Designing a minibinder for a CGNR zinc finger protein

The target is a CGNR zinc finger domain-containing protein from Actinomycetes, and the sequence used may represent just one domain of it.

Target sequence: MIDEEELLLGVLNTAPLNGGHPEEHLTGERGADLARTLGGTGSPEELEQLRRVRDALQSLIRGRTETLGALQQVMDEVHMVGTVTPGGLSWSLAAPDDVRLAAQVIQAWSAVSQRLPGRLRACANEECNLYLIDHTRPGTAKWCSMATCGNRMKARAHAARRRSRSR

The starting binder has 70 residues: MAEPRIRLYSARYDEEKGEYRGIGLFTDEDGDARVVRFRIPRMPDDPPFEDPGELERAALEFAREWRRRQ

Predicted starting complex, target first:
Amino acid sequence: MIDEEELLLGVLNTAPLNGGHPEEHLTGERGADLARTLGGTGSPEELEQLRRVRDALQSLIRGRTETLGALQQVMDEVHMVGTVTPGGLSWSLAAPDDVRLAAQVIQAWSAVSQRLPGRLRACANEECNLYLIDHTRPGTAKWCSMATCGNRMKARAHAARRRSRSR
Amino acid sequence: MAEPRIRLYSARYDEEKGEYRGIGLFTDEDGDARVVRFRIPRMPDDPPFEDPGELERAALEFAREWRRRQ
Repeated sequence: MIDEEELLLGVLNTAPLNGGHPEEHLTGERGADLARTLGGTGSPEELEQLRRVRDALQSLIRGRTETLGALQQVMDEVHMVGTVTPGGLSWSLAAPDDVRLAAQVIQAWSAVSQRLPGRLRACANEECNLYLIDHTRPGTAKWCSMATCGNRMKARAHAARRRSRSR
Repeated sequence: MAEPRIRLYSARYDEEKGEYRGIGLFTDEDGDARVVRFRIPRMPDDPPFEDPGELERAALEFAREWRRRQ
């Protein structure tokens, strides 16, 4: 079972910038491979729903609410089904096969946002279209965990030391 | 011949399981790209990965081993 943070970030981070241009990862066999790894079918219809949800959530995380309708359209196809067993009641999401993973991403976004308020953020690097969930004690992490952004942090720290030494 | 590489979609340390975990895109020396779910044990007594490059290198090592078993 993939956890909520892996699912959420696994979808949010599929349009990284390359030379200032979004590189689409939720397409073709690469996209199908990713969707299946996240528990989906990998169908073209599923990939389209994932791209819609990703783009809508990215906008929401950046403070734009115009995309709530796109998320609602996905959830309009979804029902919660209760199953009663001797051990209790359990709830599961029921949706068309090509919608289920996209709906699960929305559920993950909601759960992470409630459990870790203010911790889901866009990377502060404007040349980066990646997202992070901040697990640091101060709650002030600004950079995604990608080595690319980490290398930029190292380069900035190195340059700052050089400037202070040179000056 | 290109060097193998990995691009991480997600990565975090799970204290309860004592491991780094996440999902990445592994590209091998032939340019063939595959998605991998990695799990990298890191005992509580060990120093954590403080350098994002160290985590990426560990994930790459995991992906190369995983690929060989495919």

The site combines the target's acidic N-terminal stretch, including D3, E5 and E6, a surface running past N13 and H25 to the helix bearing L34 and T37, and a separate patch around A147. The binder meets it with three strands and a helix. All structures and binding effects described here come from computation, and none has been measured. Mutations are always in the binder, and each variant is built on and compared with the current lead, initially the starting design.

What happens with P52A, in the binder's helix? The variant ranks about the same. Proline lies against the target's G150, whereas alanine touches target A147, and binder I23 loses contact with target L38. One small contact seems to substitute for another, and the starting design stays in place.

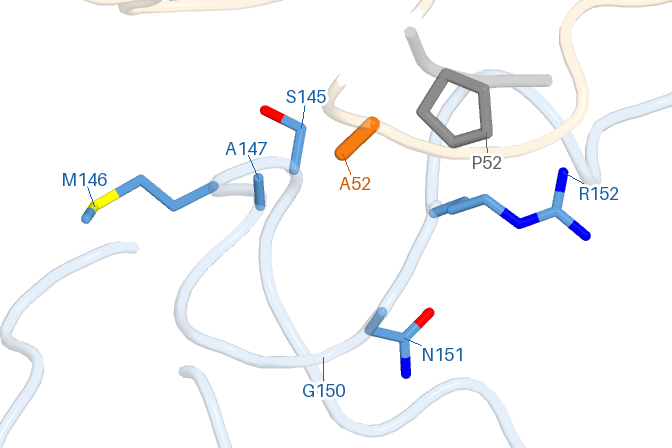
P52A is shown near target A147 and G150, with the old side chain gray, the new one orange and target residues blue. Each close-up shows one of several predicted models, with close polar atoms joined by dashes; the text follows the consensus of the predictions, so the two can differ.

How does S10D+A11L+R37K fare, with mutations in the first and third strands? It ranks far worse and is dropped. No reliable bound arrangement emerges, so the new contacts are unknown. In the lead, S10 touches the target's L9, A11 has no lasting contact, and R37 rests against target I2 and T37 while forming a salt bridge with target E6. Aspartate might be repelled by this acidic region, but the three mutations cannot be separated.

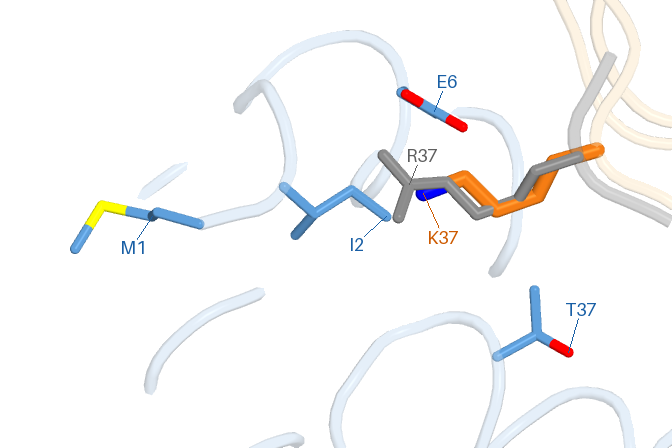
R37K is shown with target M1, I2, E6 and T37.

Does V35P, in the third strand, make a difference? The ranking hardly moves, and valine is kept. Proline preserves the packing against the target's D33, L34 and T37 but, having no amide hydrogen, gives up the backbone hydrogen bond to D33. Binder R21 also loses its salt bridge to target D3. The packing at position 35 may matter more than the hydrogen bond.

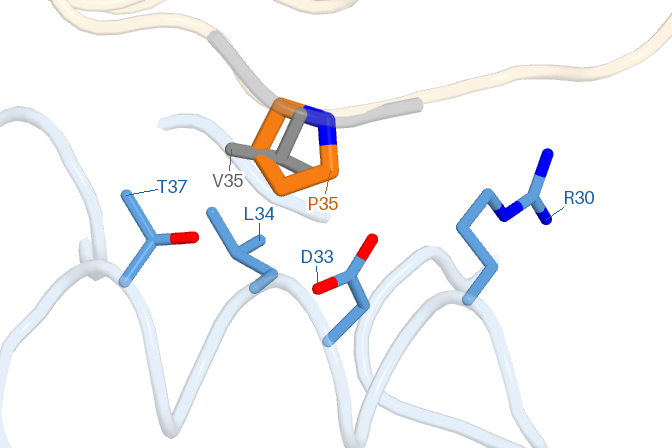
V35P is shown with target D33, L34 and T37.

What about I23V, in the second strand? It performs much like the lead in silico and is not adopted. Isoleucine reaches the target's E6 and L38, while valine, one carbon smaller, reaches only E6. Binder P52 also leaves target G150. Neither lost contact appears essential.

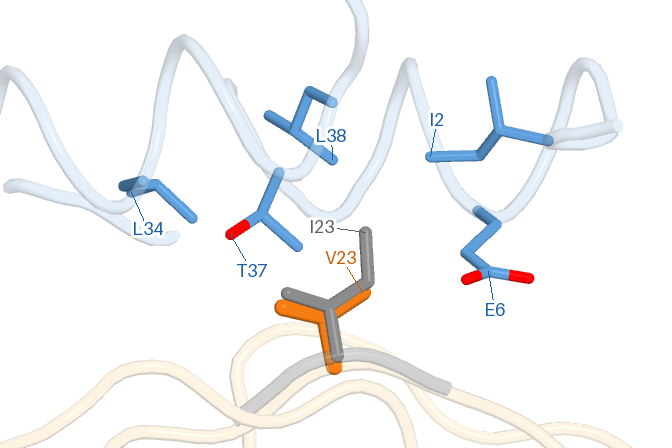
I23V is shown with target E6, L34 and L38.

What does R37Y do in the third strand? It is predicted to impair binding, so arginine stays. Tyrosine still touches the target's I2, but loses target T37 and replaces the salt bridge to target E6 with packing and a hydrogen bond. Nearby, binder R21 trades its salt bridge to target D3 for a hydrogen bond to the backbone of target M1, binder R39 loses its bridge to E6, and binder I23 leaves target L38. The bulky ring may unsettle its neighbors.

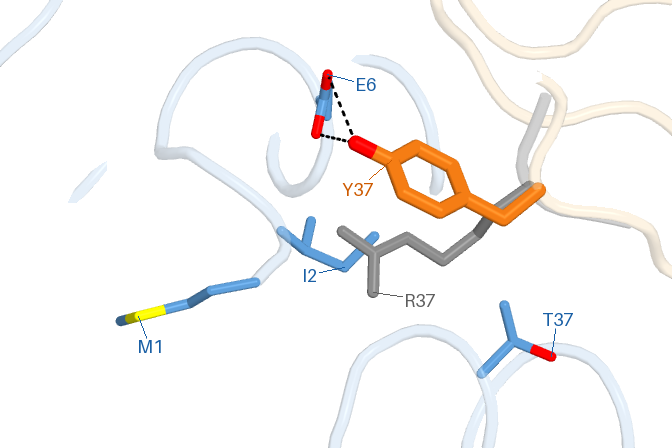
R37Y is shown with target I2, E6 and T37.

And R37Q, at the same position? Predicted binding is essentially unchanged, as is the lead. Glutamine gives up the target's E6 and T37, but keeps target I2 and hydrogen-bonds to the backbone of target M1. Binder I23 shifts from target L38 to I2. Position 37 apparently can do without a positive charge.

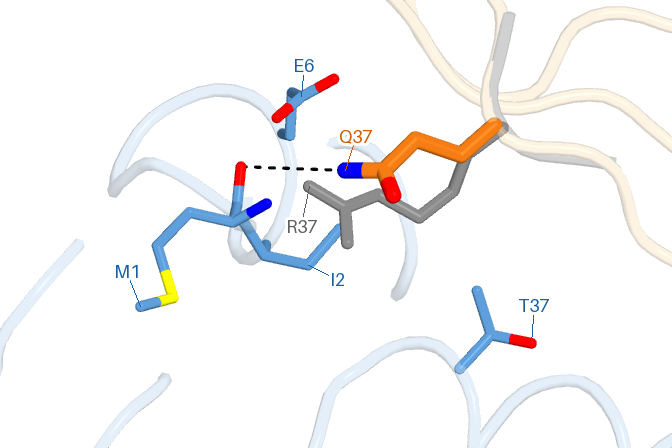
R37Q is shown with target M1, I2, E6 and T37.

How does the design respond to R64K, in the helix? It ranks level with the lead and is set aside. Neither side chain holds a contact with the target, and the charge is conserved. Binder P52 loses target G150, again at no evident cost.

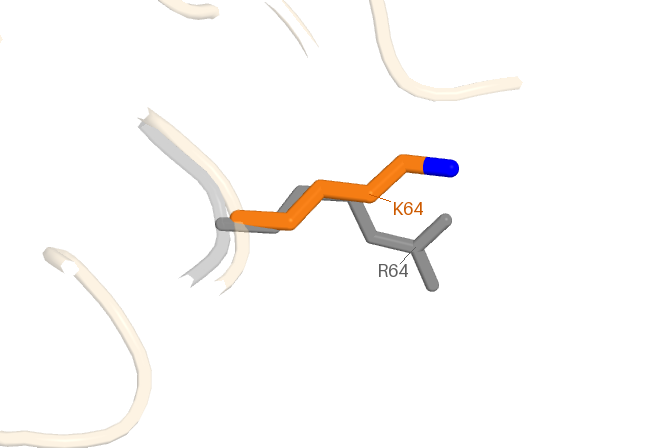
R64K is shown with no target residue close enough to draw.

What follows from R7K+L8Q+Y9S, all in the first strand? This variant underperforms severely in silico and is discarded. The model cannot place it on the target with confidence. In the lead, R7 touches the target's P16 and L8 grazes target M146. Y9 nestles among target T14, H25 and L34, hydrogen-bonding to H25 and, through its backbone, to target N13. Serine could hardly fill that space, although any of the mutations may contribute.

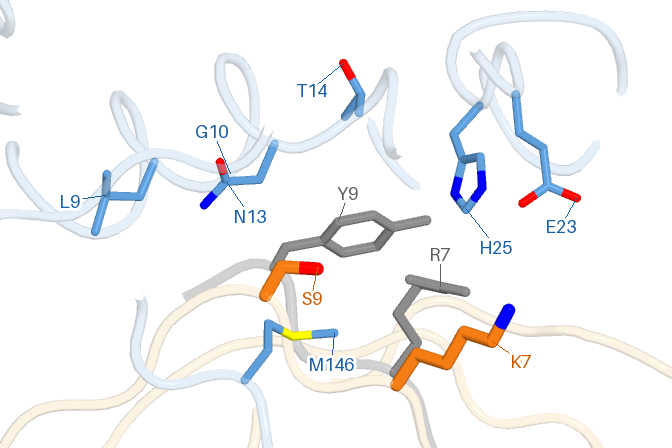
Y9S and R7K are shown near target N13, T14 and H25, with the variant laid onto the earlier design's pose.

What does Y9M do on its own? It is expected to reduce affinity sharply, so tyrosine remains. Methionine keeps the backbone hydrogen bond to the target's N13 and touches target G10, N13, T14 and L34. However, both the packing and the hydrogen bond with target H25 disappear, and binder V35 loses its packing with target D33. A flexible hydrophobic chain seems a poor substitute for a flat ring whose hydroxyl can engage the histidine.

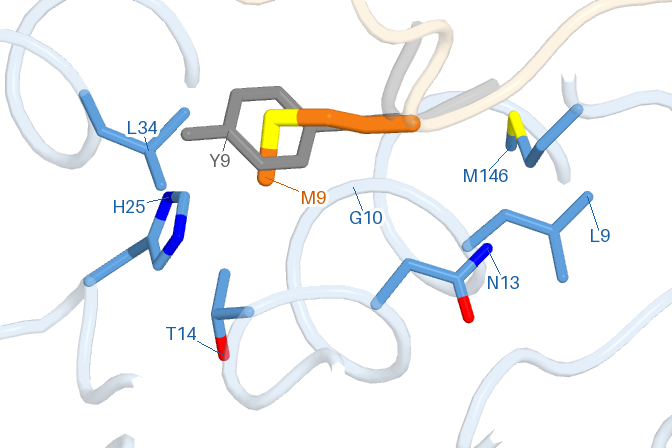
Y9M is shown with target N13, T14, H25 and L34.

How about R7F, two positions earlier in the strand? It is predicted to improve binding and becomes the current lead. Arginine touches only the target's P16, whereas phenylalanine also reaches target H25, L130 and T148. An aromatic ring probably suits this largely nonpolar patch better than a charged chain does. The gain comes even though binder R21 loses target D3 and binder I23 loses target L38.

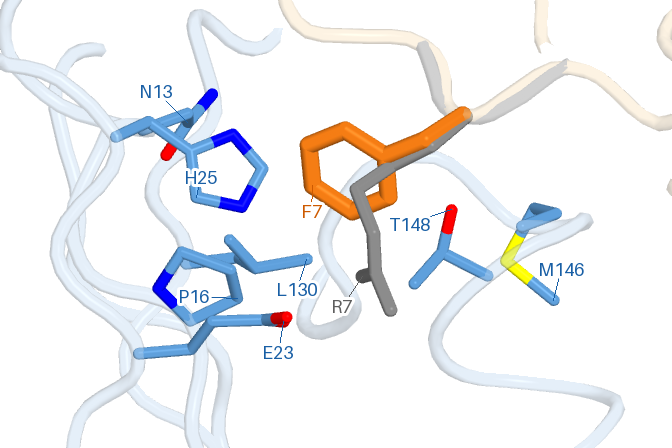
R7F is shown with target P16, H25, L130 and T148.

Does R21Q, in the second strand, change the picture? It ranks about the same and is not carried forward. In the current lead, R21 forms a salt bridge with the target's E6, while glutamine finds no lasting partner. Binder I23 gains contact with E6, and binder R37 exchanges its packing against target I2 and T37 for a hydrogen bond to the T37 backbone. These adjustments may offset the lost bridge.

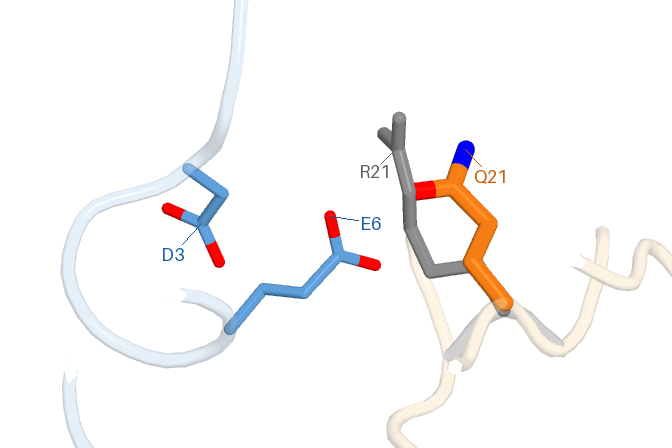
R21Q is shown with target D3 and E6.

What comes of R37L, back in the third strand? It outperforms the lead in silico and takes its place. Leucine keeps the packing against the target's I2 and T37 without the salt bridge to target E6. Binder R21 gains a bridge to target D3 and a hydrogen bond to the backbone of target M1, and binder G22 forms a backbone hydrogen bond with E6. Given the tyrosine and glutamine results, a likely reading is that a medium-sized aliphatic chain fits best, covering nonpolar surface while leaving the acids to its neighbors.

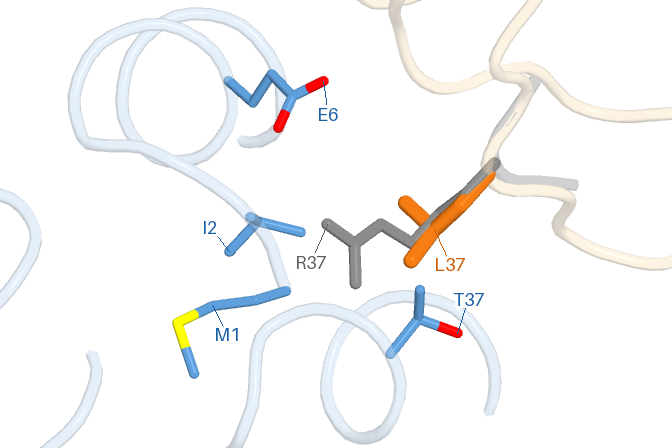
R37L is shown with target I2, E6 and T37.

Where does S10R+R39I+P52M land, with mutations in two strands and the helix? It ranks far worse, and the lead is unchanged. R10 keeps serine's contact with the target's L9, touches target E6 and forms a salt bridge with target E5, but binder R12 loses its own bridge to E5. I39 loses arginine's bonds to target M1 and E6, and binder R21 lets go of M1 and target D3. M52 retains target S145 and A147 but not M146 or G150. The depleted polar network is a plausible cause, though no mutation is tested alone.

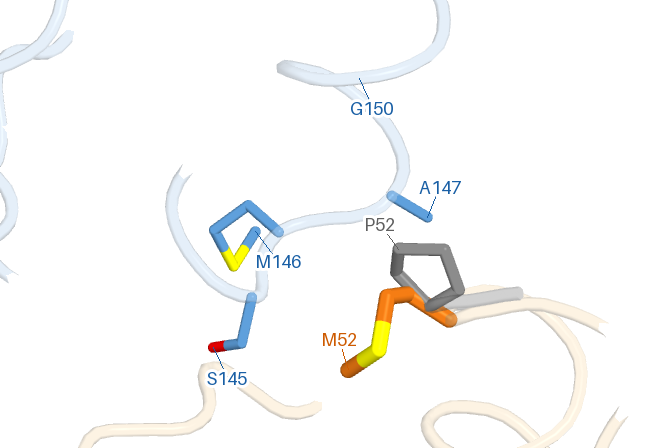
P52M is shown with target S145, M146, A147 and G150.

What is the effect of E19M+A33E+P52A, in the second strand, third strand and helix? The combination is expected to enhance affinity, and all three mutations enter the current lead. Position 19 has no persistent target contact before or after. A33 only brushes the target's D33, whereas E33 forms a salt bridge with target R30. A52 keeps target M146 and A147 while releasing S145 and G150, and binder R21 adds packing against target D3. The new charge pair is an appealing explanation, since P52A alone was neutral in the starting design, but its contribution is not isolated.

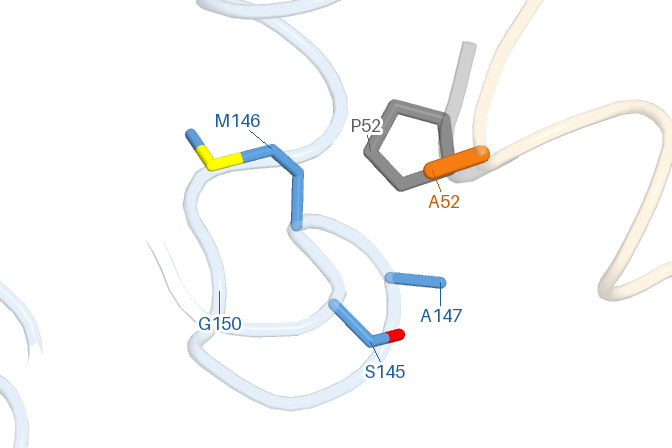
P52A is shown with target S145, M146, A147 and G150.

How does R21F fare in the second strand? It underperforms in silico, and arginine is retained. R21 now bridges to the target's D3 and E6 and hydrogen-bonds to the backbone of target M1, while phenylalanine merely leans against E6. Binder G22 loses its hydrogen bond too. New contacts from binder R12 to target H135 and binder R34 to target D33 do not make up the difference. Glutamine was tolerated when R21 did less, so the cost may reflect either arginine's larger role or the ring's poor fit beside acids.

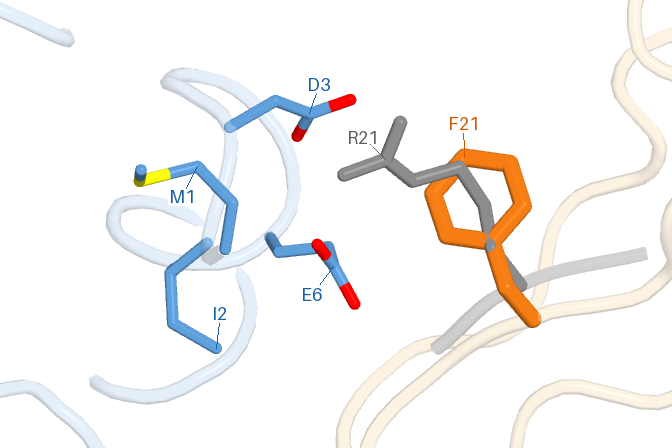
R21F is shown with target M1, D3 and E6.

What about Y9F+L25A+L37Y, with a mutation in each strand? It is predicted to impair binding greatly and is dropped. F9 keeps most of tyrosine's contacts but lacks the hydroxyl that bonds to the target's H25. A25 no longer reaches target R30 as leucine does, and Y37 exchanges target T37 for target E6. Binder F7 also loses H25, and binder R12 its bridge to target E5. Tyrosine at 37 was unfavorable earlier, so the missing hydroxyl cannot be assigned the whole loss.

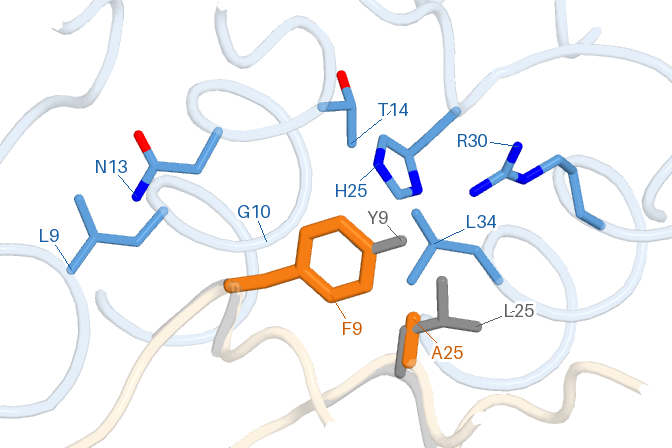
Y9F and L25A are shown with target T14, H25, R30 and L34.

Does A63F, in the helix, have any effect? It ranks worse, and alanine stays. Neither residue maintains contact with the target, and the only change is that binder R12 now touches target H135. The contacts do not explain this result, though a large ring might strain the binder's own fold.

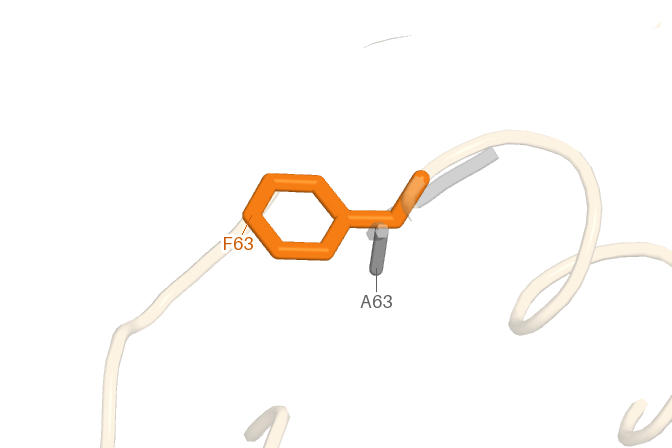
A63F is shown with no target residue near enough to draw.

How does V35P behave in the current lead? Once more there is no appreciable change in rank, and valine is kept. Proline again holds the packing against the target's D33, L34 and T37 without the backbone hydrogen bond, while binder E33 adds packing against target R30. That hydrogen bond looks dispensable in both backgrounds.

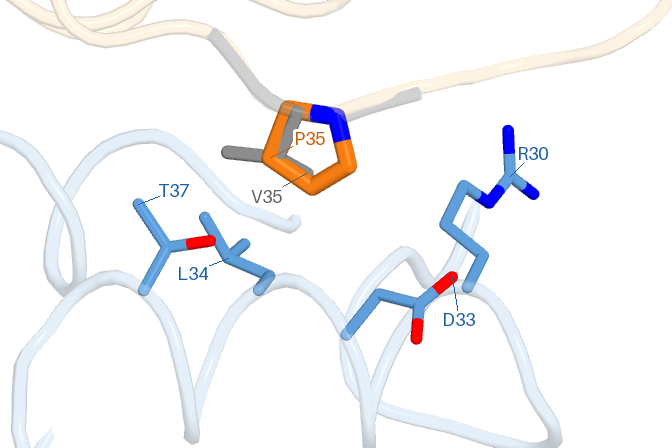
V35P is shown with target R30, D33, L34 and T37.

What does G22L do in the second strand? It is expected to reduce affinity and is not adopted. Glycine's backbone hydrogen-bonds to the target's E6, whereas leucine only grazes that residue. Binder Y9 loses its packing with target N13 and binder R21 with target D3, although binder R12 gains target H135. Having no side chain may let the strand approach E6 closely.

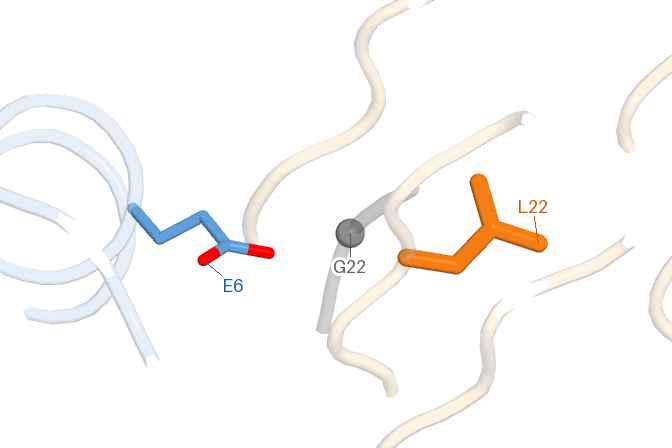
G22L is shown with target E6.

The best design overall carries R7F+E19M+A33E+R37L+P52A. It ranks far better than the start, and its interface is predicted with confidence.

Final sequence: MAEPRIFLYSARYDEEKGMYRGIGLFTDEDGDERVVLFRIPRMPDDPPFEDAGELERAALEFAREWRRRQ

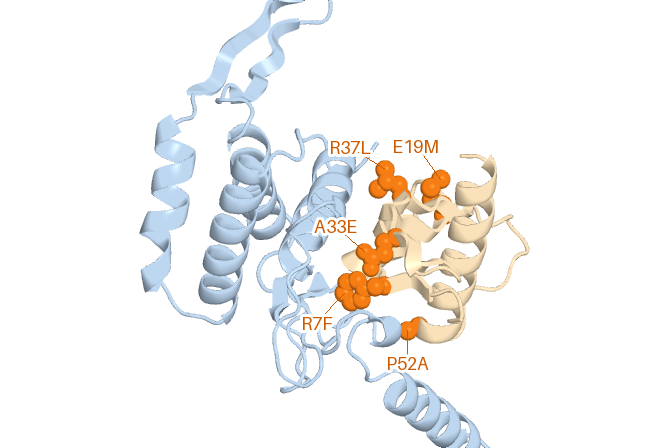
The final complex is shown with the target pale blue, the binder pale orange and the side chains that differ from the start as orange spheres.

So what does this target want from a binder? The predictions favor two aromatic residues on the first strand: phenylalanine at 7 against the target's P16, H25 and L130, and tyrosine at 9, which packs among target T14, H25 and L34 and hydrogen-bonds to H25. On the third strand they favor leucine at 37 against target I2 and T37, and accept valine or proline at 35. The favored design meets the target's acidic D3, E5 and E6 with arginines at 12, 21 and 39, and keeps glycine at 22 for a backbone hydrogen bond to E6. Glutamate at 33 pairs with target R30 and alanine at 52 lies against target M146 and A147, though their individual benefit is unproven.

The predictions argue against methionine at 9, tyrosine at 37, phenylalanine at 21 or 63, and leucine at 22. They also suggest caution with combinations that remove the tyrosine at 9 or thin out the salt bridges to the target's N-terminal acids.